Designing a minibinder against a type I restriction-modification specificity protein

The target, a Mycoplasmatota protein containing a type I restriction-modification DNA specificity domain: MERLIKLSKVCDISAGLVLRRKEAQTKSEIIKTYKLITLKSLEDDGWVNSEYLDDYNSFELLDDRYLTKENDILIRLSSPYTAIKVKAEQVGFVIPSLFAIIRLNKKDIDSGYLSFVLNSDTIKKSYFKNAMGITIPVVRMQTIRETQIPMVSTTKQQIISKINDLMIREKRLHQQLTLEKEVYNKELTKRIIKGGNKNAK

The starting binder, 78 residues long: DYEEKLKEFKEELEEALKDGDFSEPVKDFLEMIREALETMREDMNSGEGDEDLFEIAIEMIRSYFSTVAELRKEEAER

Structure prediction before any mutation:
């Protein structure tokens, strides 16, 4: 029988920055420009796509609590409630209030394992049931704090973390192949249409 | 028994990497498989291994080799 522990017992949990509070309105007000985590940059498969990061112009230096740290977990507060693990190359990005920030404060839990658990269908369904709002259902921070996490040995967590990384990479590889085929099909279609237009005056 | 399974996977991995014609994303995937196999071997050698978890992980690793074979076929058809 697996032991369950409340997420708030092993992590510090907070919301991201309400962007309007620190946003510079003119170039002269800008103290620092940060990279910004966006909904689009958070892939459903659990990885950050840096091509979709935005710039955020702040009129002050931001509190470090709103900036990504290595091994943070970010949870999208709206459907599909995807959890992602922050990698070393993704440190120092602004986290907006569209995300919960999960910061480990115990050594006996692996962030890769935790992101795997938080992406389970069971937890995502419970967040959906708790979500509020008619147009954009948003899960409550207290629901996230009260999430029950199965605790297993650190060696088991490391295996699961490695397997989770493989699962994410496998999906990205399949998606990339699909996109390459779609690009080829669109180029072929353009050449057929262009050839027909060339004959028409 | 599990040690023999890991040895077979390691041999399959090394044969795949030796052939050498994979794209960089597929090579990176193969290196990730290598790291997972090493983690599993270390867990087994620790004496704290979980046989049920190990069996599931073995089956998932087998499926990833199937994925590599599919990706190799797709890249060859380009």
């Amino acid at each position: 029988m697996e032991r369950l522990i409340k997420l708030s017992k092993v992590c510090d949990i907070s919301a991201g920055l309400v962007l309007r509070r620190k946003e510079a309105q003119t170039k002269s007000e800008i103290i620092k420009t940060y990279k910004l985590i966006t909904l689009k940059s958070l892939e459903d498969d659990g990885w950050v796509n840096s091509e979709y990061l935005d710039d955020y112009n702040s009129f002050e230096l931001l509190d470090d609590r709103y900036l990504t740290k290595e091994n943070d977990i970010l949870i999208r507060l709206s459907s599909p409630y995807t959890a992602i693990k922050v990698k070393a190359e993704q440190v120092g990005f602004v986290i907006p209030s569209l995300f919960a920030i999960i910061r480990l404060n115990k050594k006996d839990i692996d962030s890769g394992y935790l992101s795997f658990v938080l992406n389970s269908d069971t937890i995502k369904k419970s967040y959906f049931k708790n979500a509020m709002g008619i147009t954009i259902p948003v899960v409550r921070m207290q629901t996230i704090r009260e999430t029950q996490i199965p605790m297993v040995s650190t060696t088991k967590q490391q295996i699961i973390s490695k397997i989770n990384d493989l699962m994410i990479r496998e999906k990205r590889l399949h998606q990339q192949l699909t996109l390459e085929k779609e690009v080829y099909n669109k180029e072929l279609t353009k050449r057929i249409i262009k050839g027909g237009n060339k004959n028409a005056k | 028994d599990y040690e023999e399974k890991l040895k077979e996977f390691k041999e399959e991995l090394e044969e795949a990497l030796k052939d050498g014609d994979f794209s960089e994303p597929v090579k990176d995937f193969l290196e990730m498989i290598r790291e997972a196999l090493e983690t599993m071997r270390e867990d087994m050698n620790s004496g704290e291994g979980d046989e049920d978890l190990f069996e599931i992980a073995i089956e998932m690793i087998r499926s990833y080799f199937s994925t590599v074979a599919e990706l190799r076929k797709e890249e060859a058809e380009r």

The site is a helical stretch of the target from Thr155 to Tyr184, where hydrophobic residues such as Ile159, Ile163, Leu166 and Leu173 lie among charged ones. The binder meets it mainly with helices 2 and 3. All structures and outcomes here are computed, and none has experimental confirmation. Every substitution is made in the binder, and each design is compared with the template, the best design so far.

1. Problem: Could Met60Gln boost affinity for the target? Solution: Yes, predicted binding improves. Met60, in helix 3, lies against the target's Ile163 and Met167. Glutamine, similar in length but polar, keeps only Ile163, and the binder's Thr39 loses touch with Lys162. These losses do not explain the gain. Met60Gln enters the template.

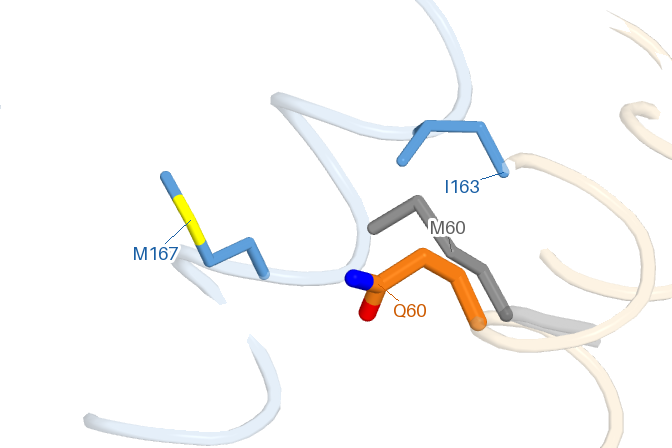
Met60Gln beside the target's Ile163 and Met167, with the old side chain gray, the new one orange and target residues blue. The close-ups each come from a single predicted structure, whose polar contacts are dashed; some don't hold up in repeat predictions, and the text doesn't count them.

2. Problem: Does the variant with Phe54Ala and Ala57Glu gain or lose affinity? Solution: It loses predicted affinity. In helix 3, Phe54 only grazes the target's Ile159, and alanine makes no lasting contact. Glu57 trades alanine's packing on Ile163 for a salt bridge to Lys156, while the binder's Leu53 leaves Ile160. The new charge pair may not repay the lost hydrophobic contact. The template stays.

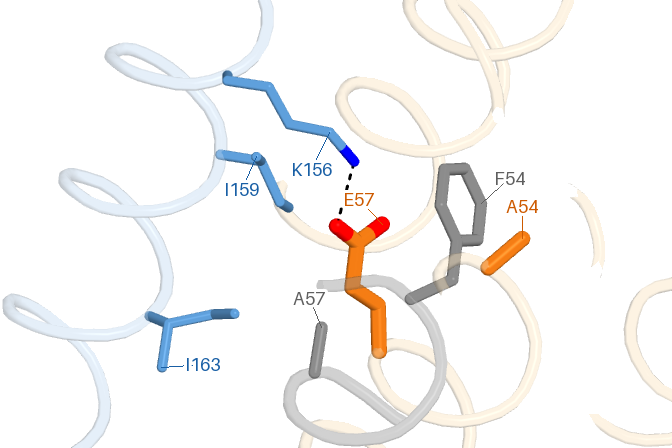
Ala57Glu and Phe54Ala near the target's Lys156, Ile159 and Ile163.

3. Problem: A quick check on Glu35Thr, Asp43Ile and Ile61Phe: gain, loss or wash? Solution: A large predicted loss. In helix 2, Thr35 cannot keep glutamate's salt bridge to the target's Lys162, and Ile43 holds Thr155 but releases Ile159. Phe61, in helix 3, adds Leu166 to its Ile163 contact, yet the binder's Thr39 leaves Gln158 and Ile159. This end of helix 2 seems to loosen, and none of the three is kept.

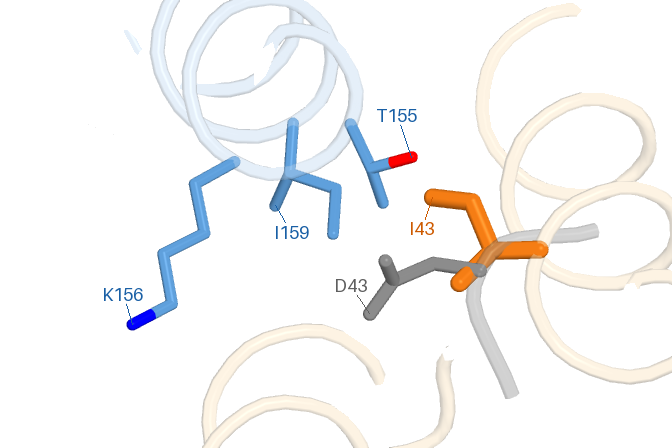
Asp43Ile near the target's Thr155, Lys156 and Ile159.

4. Problem: Is the Met40Arg variant predicted to bind more strongly? Solution: No, it is expected to bind far more weakly. Met40, in helix 2, rests on the target's Ile159, and with arginine the binder cannot be placed reliably. A positive charge probably suits this hydrophobic spot poorly, so methionine stays.

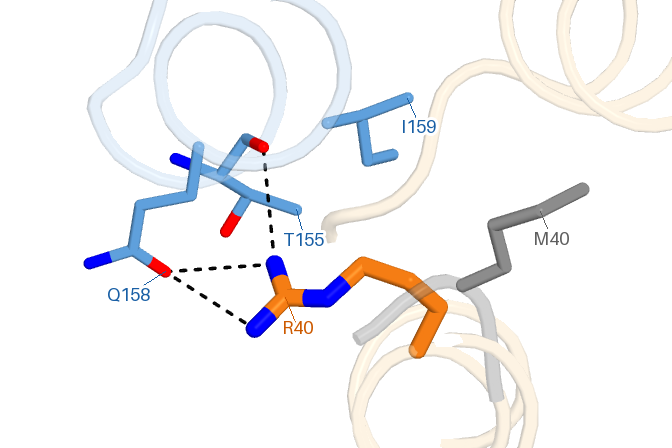
Met40Arg near the target's Thr155, Gln158 and Ile159.

5. Problem: Do Leu71Gln and Glu74Gln cost any binding? Solution: Yes, much of the predicted binding is lost. In helix 3, Leu71 covers the target's Leu173, while Glu74 touches Leu177 and pairs with Lys181. The variant has no dependable docked position. Making the leucine polar is a plausible cause, but the two effects cannot be separated. Both substitutions are dropped.

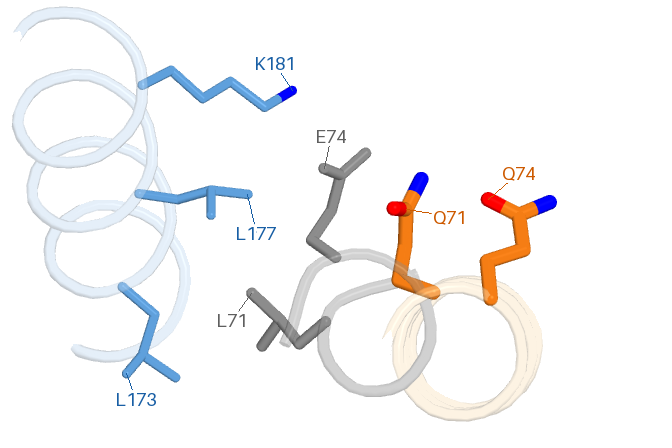
Leu71Gln and Glu74Gln laid onto the template's pose, near the target's Leu173, Leu177 and Lys181.

6. Problem: Could Phe29His boost affinity? Solution: No, it is predicted to reduce binding sharply. Phe29, in helix 2, nestles among the target's Leu166, Arg169, Glu170 and Leu173. Histidine leaves the binder's placement uncertain, probably because its smaller, polar ring is a poor cover for two leucines. Phenylalanine stays.

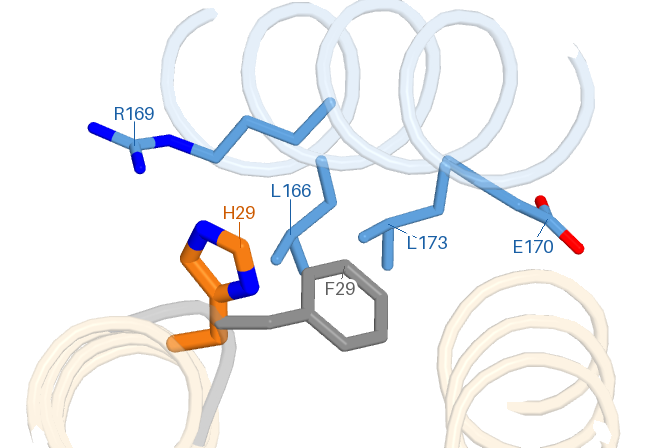
Phe29His among the target's Leu166, Arg169, Glu170 and Leu173.

7. Problem: Does the variant with Pro25Gln and Thr39Tyr gain or lose affinity? Solution: It loses predicted affinity. Both sit in helix 2. Pro25 just brushes the target's Leu173, whereas Gln25 hydrogen-bonds to Gln176. Tyr39 keeps threonine's contact with Gln158 but swaps Ile159 for Lys162. Uncovering Ile159 may outweigh the added hydrogen bond. The template is unchanged.

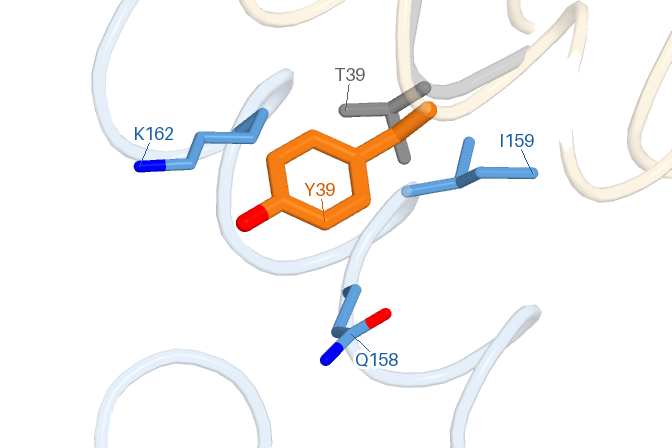
Thr39Tyr beside the target's Gln158, Ile159 and Lys162.

8. Problem: Asp50His, Gln60Leu and Glu74Leu together: gain, loss or wash? Solution: A large predicted loss. His50, in the loop before helix 3, touches the target's Lys156 and Ile159 but forfeits the salt bridge to Lys156. Leu60 moves from Ile163 to Leu166 and Met167. Leu74 gives up Leu177 and the Lys181 salt bridge to lie against Glu180, Lys181 and Tyr184. The binder's Phe29 also leaves Glu170 and Leu173, suggesting a shifted, poorer fit. None is carried forward.

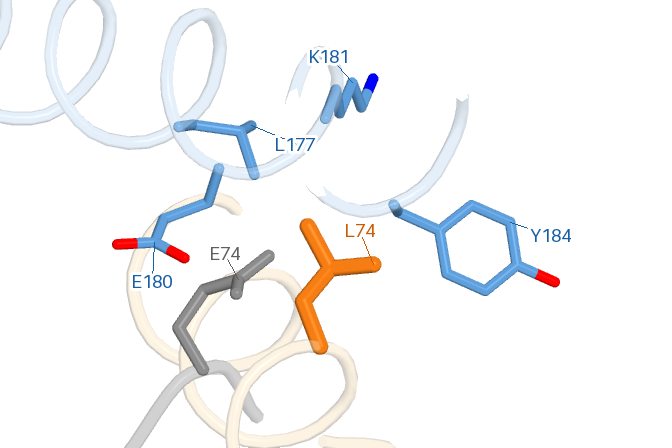
Glu74Leu near the target's Leu177, Glu180, Lys181 and Tyr184, with the old binder laid onto the new pose.

9. Problem: Is the Thr67Gln variant predicted to bind more strongly? Solution: No, its modelled binding is far weaker. Thr67, in helix 3, both touches and hydrogen-bonds to the target's Glu170. Glutamine can also donate a hydrogen bond, yet no credible complex emerges, perhaps because it is too long for the space. Threonine stays.

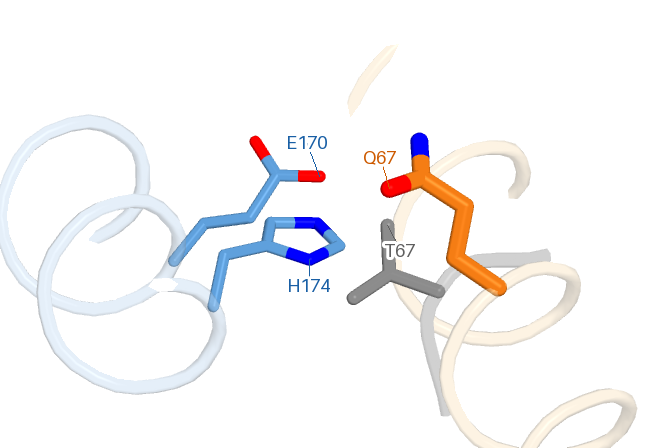
Thr67Gln laid onto the template's pose, near the target's Glu170 and His174.

10. Problem: Do Met32Glu and Asp43Leu cost any binding? Solution: Yes, predicted binding falls steeply. Met32, in helix 2, spreads over the target's Asp165, Leu166 and Arg169, whereas glutamate offers only a salt bridge to Arg169. Leu43 keeps aspartate's contacts with Thr155 and Ile159. Losing methionine's packing and placing an acid near Asp165 may be the problem, though neither substitution is tested alone. Both are discarded.

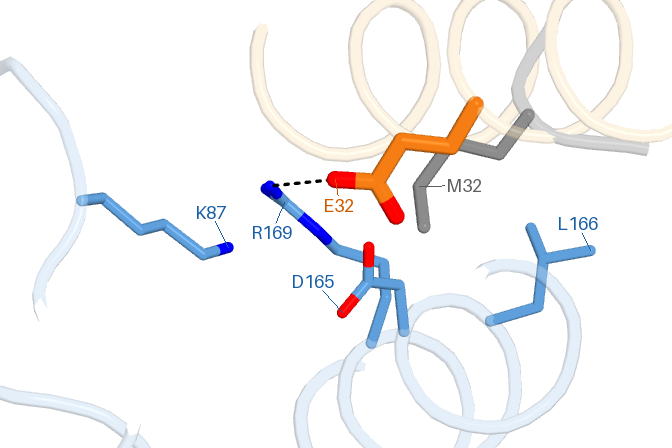
Met32Glu near the target's Lys87, Asp165, Leu166 and Arg169.

11. Problem: Could Thr39Ile, Ile61Phe and Tyr64Trp boost affinity? Solution: No, computed binding stays about level. Ile39 exchanges the target's Gln158 and Ile159 for Lys162, and Phe61 again adds Leu166. In helix 3, Trp64 keeps tyrosine's packing on Leu166, Met167 and Glu170 but loses its hydrogen bonds to the backbone of Ile163 and Met167. The binder's Ala57 and Gln60 leave Ile163, so the extra bulk seems merely to redistribute contact. The template stands.

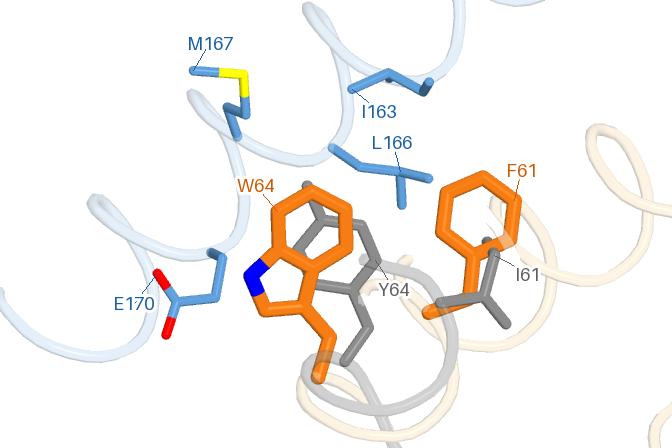
Tyr64Trp and Ile61Phe facing the target's Ile163, Leu166, Met167 and Glu170.

12. Problem: Does the Tyr64Glu variant gain or lose affinity? Solution: It loses predicted affinity heavily. Tyrosine's packing and backbone hydrogen bonds give way to a complex with no trustworthy arrangement. The new negative charge would sit near the target's Glu170 and hydrophobic Leu166 and Met167, probably unwelcome to all three. It is not kept.

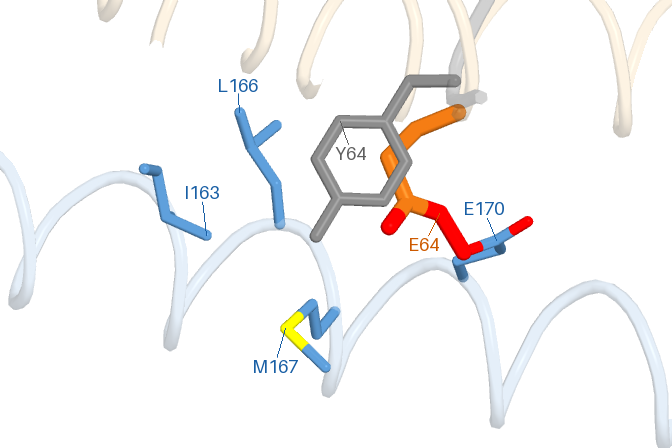
Tyr64Glu near the target's Ile163, Leu166, Met167 and Glu170.

13. Problem: Met32Lys with Glu35Ile: gain, loss or wash? Solution: A large predicted loss. The binder finds no convincing placement. Lysine would put a charge where Met32 covers the target's Leu166, close to Arg169, and isoleucine cannot replace Glu35's salt bridge to Lys162. Both designs with a charge at position 32 fare badly, hinting that it needs a nonpolar side chain. The template stays.

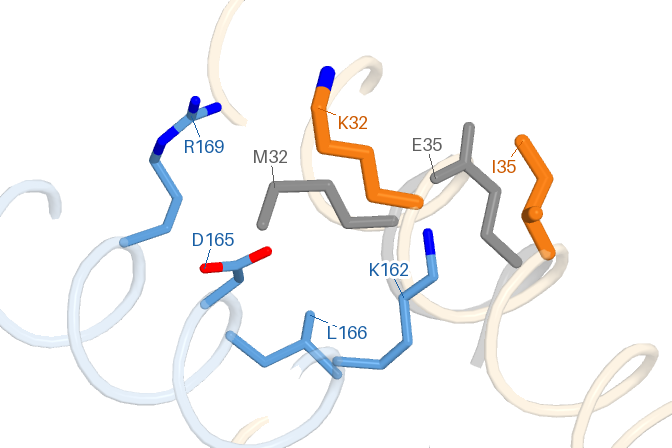
Met32Lys and Glu35Ile laid onto the template's pose, near the target's Lys162, Asp165, Leu166 and Arg169.

14. Problem: Is the variant with Ala36Glu, Asp43Glu and Ile61Gln predicted to bind more strongly? Solution: No, it is expected to bind much more weakly. Ala36, in helix 2, lightly touches the target's Lys162 and Leu166, Asp43 meets Thr155 and Ile159, and Ile61 covers Ile163. The variant does not dock reliably. Crowding at 36 or polarity at 61 could be responsible, but the cause is unresolved. All three are dropped.

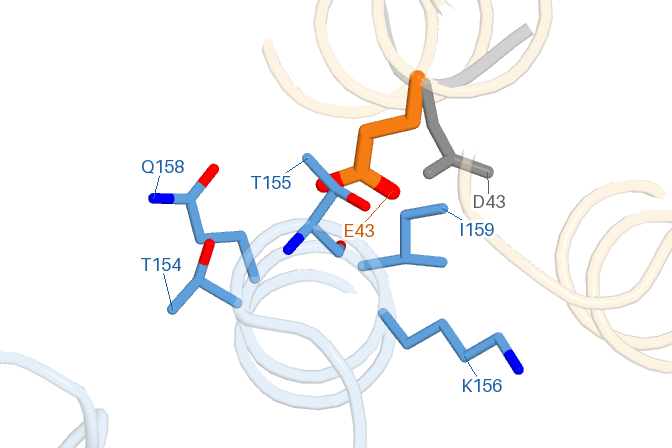
Asp43Glu laid onto the template's pose, near the target's Thr155, Lys156, Gln158 and Ile159.

15. Problem: Do Asp43Gln and Glu74Phe cost any binding? Solution: No, predicted binding improves. Gln43 keeps the target's Thr155 and Ile159, and its amide hydrogen-bonds to Gln158 and the Thr155 backbone. Phe74 gives up the salt bridge but lies across Leu177, Glu180 and Lys181, where a flat ring can cover the nonpolar stems of charged side chains. The binder's Thr67 also gains a hydrogen bond to His174. Either substitution could account for the gain, and both join the template.

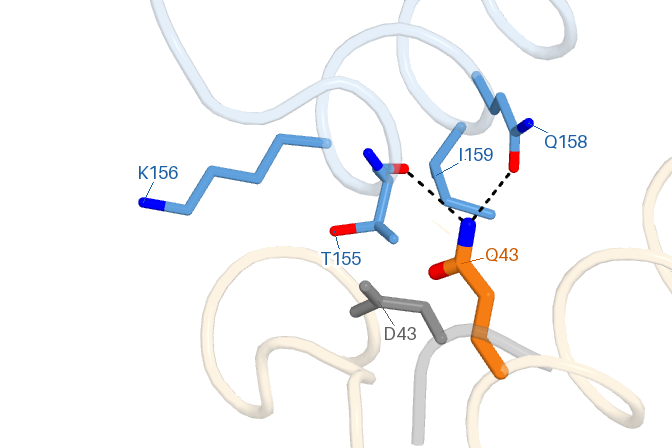
Asp43Gln beside the target's Thr155, Lys156, Gln158 and Ile159.

16. Problem: Could Pro25Asp, Glu35Ser and Tyr64Ser boost affinity? Solution: Yes, they are predicted to strengthen binding. Asp25 settles against the target's Leu173, which proline only brushed. Ser35 replaces the Lys162 salt bridge with a hydrogen bond. Ser64 surrenders tyrosine's packing but hydrogen-bonds to Glu170 through side chain and backbone, plausibly suiting that acid as glutamate could not. The binder's Ala36 and Thr39 now meet Lys162, although Ile33 leaves Leu166 and Gln43 leaves Gln158 and Ile159. The three share the credit and are all kept.

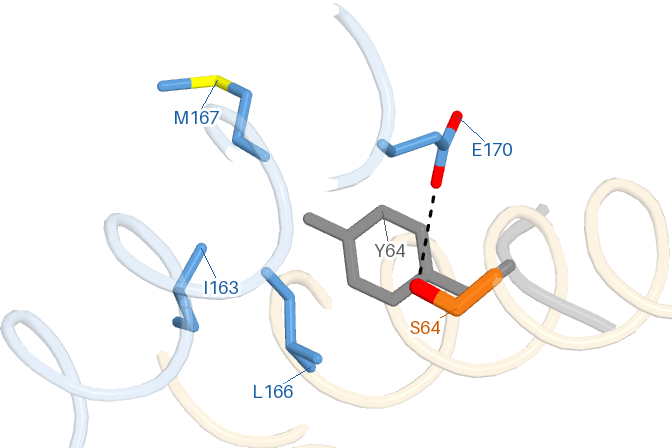
Tyr64Ser near the target's Ile163, Leu166, Met167 and Glu170.

Design 16 is the best overall, with a confidently modelled interface and far better predicted binding than the start. It carries Pro25Asp, Glu35Ser, Asp43Gln, Met60Gln, Tyr64Ser and Glu74Phe.

Its sequence: DYEEKLKEFKEELEEALKDGDFSEDVKDFLEMIRSALETMREQMNSGEGDEDLFEIAIEQIRSSFSTVAELRKFEAER

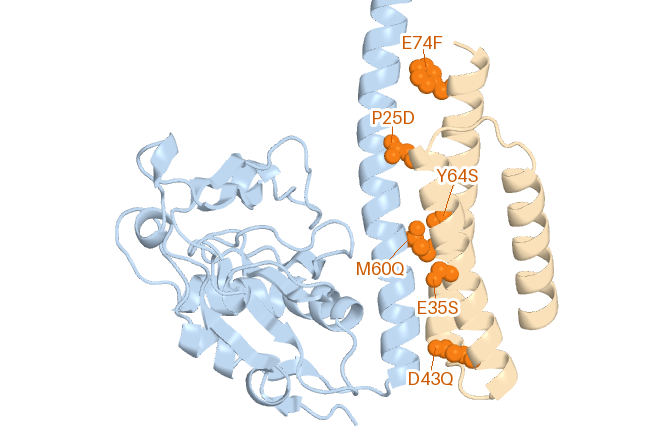
The final complex, with the target pale blue, the binder pale orange and side chains that differ from the start as orange spheres.

The predictions favor nonpolar cover along the target's helix: binder Met40, Leu53 and Ala57 around Ile159, Phe29 and Met32 over Leu166, and Leu71 and Phe74 over Leu173 and Leu177. Around the target's Glu170 they favor uncharged hydrogen-bond donors, namely Gln60, Ser63, Ser64 and Thr67. Near the edges, binder Ser35 and Gln43 hydrogen-bond to Lys162 and Thr155, while Asp28, Asp50 and Arg78 pair with Arg169, Lys156 and Glu180.

The clearest things to avoid, each tested alone, are histidine at 29, arginine at 40, glutamate at 64 and glutamine at 67. Designs with several substitutions suggest more tentatively that positions 32, 57 and 71 should stay nonpolar, and that a new salt bridge is a poor trade for hydrophobic packing.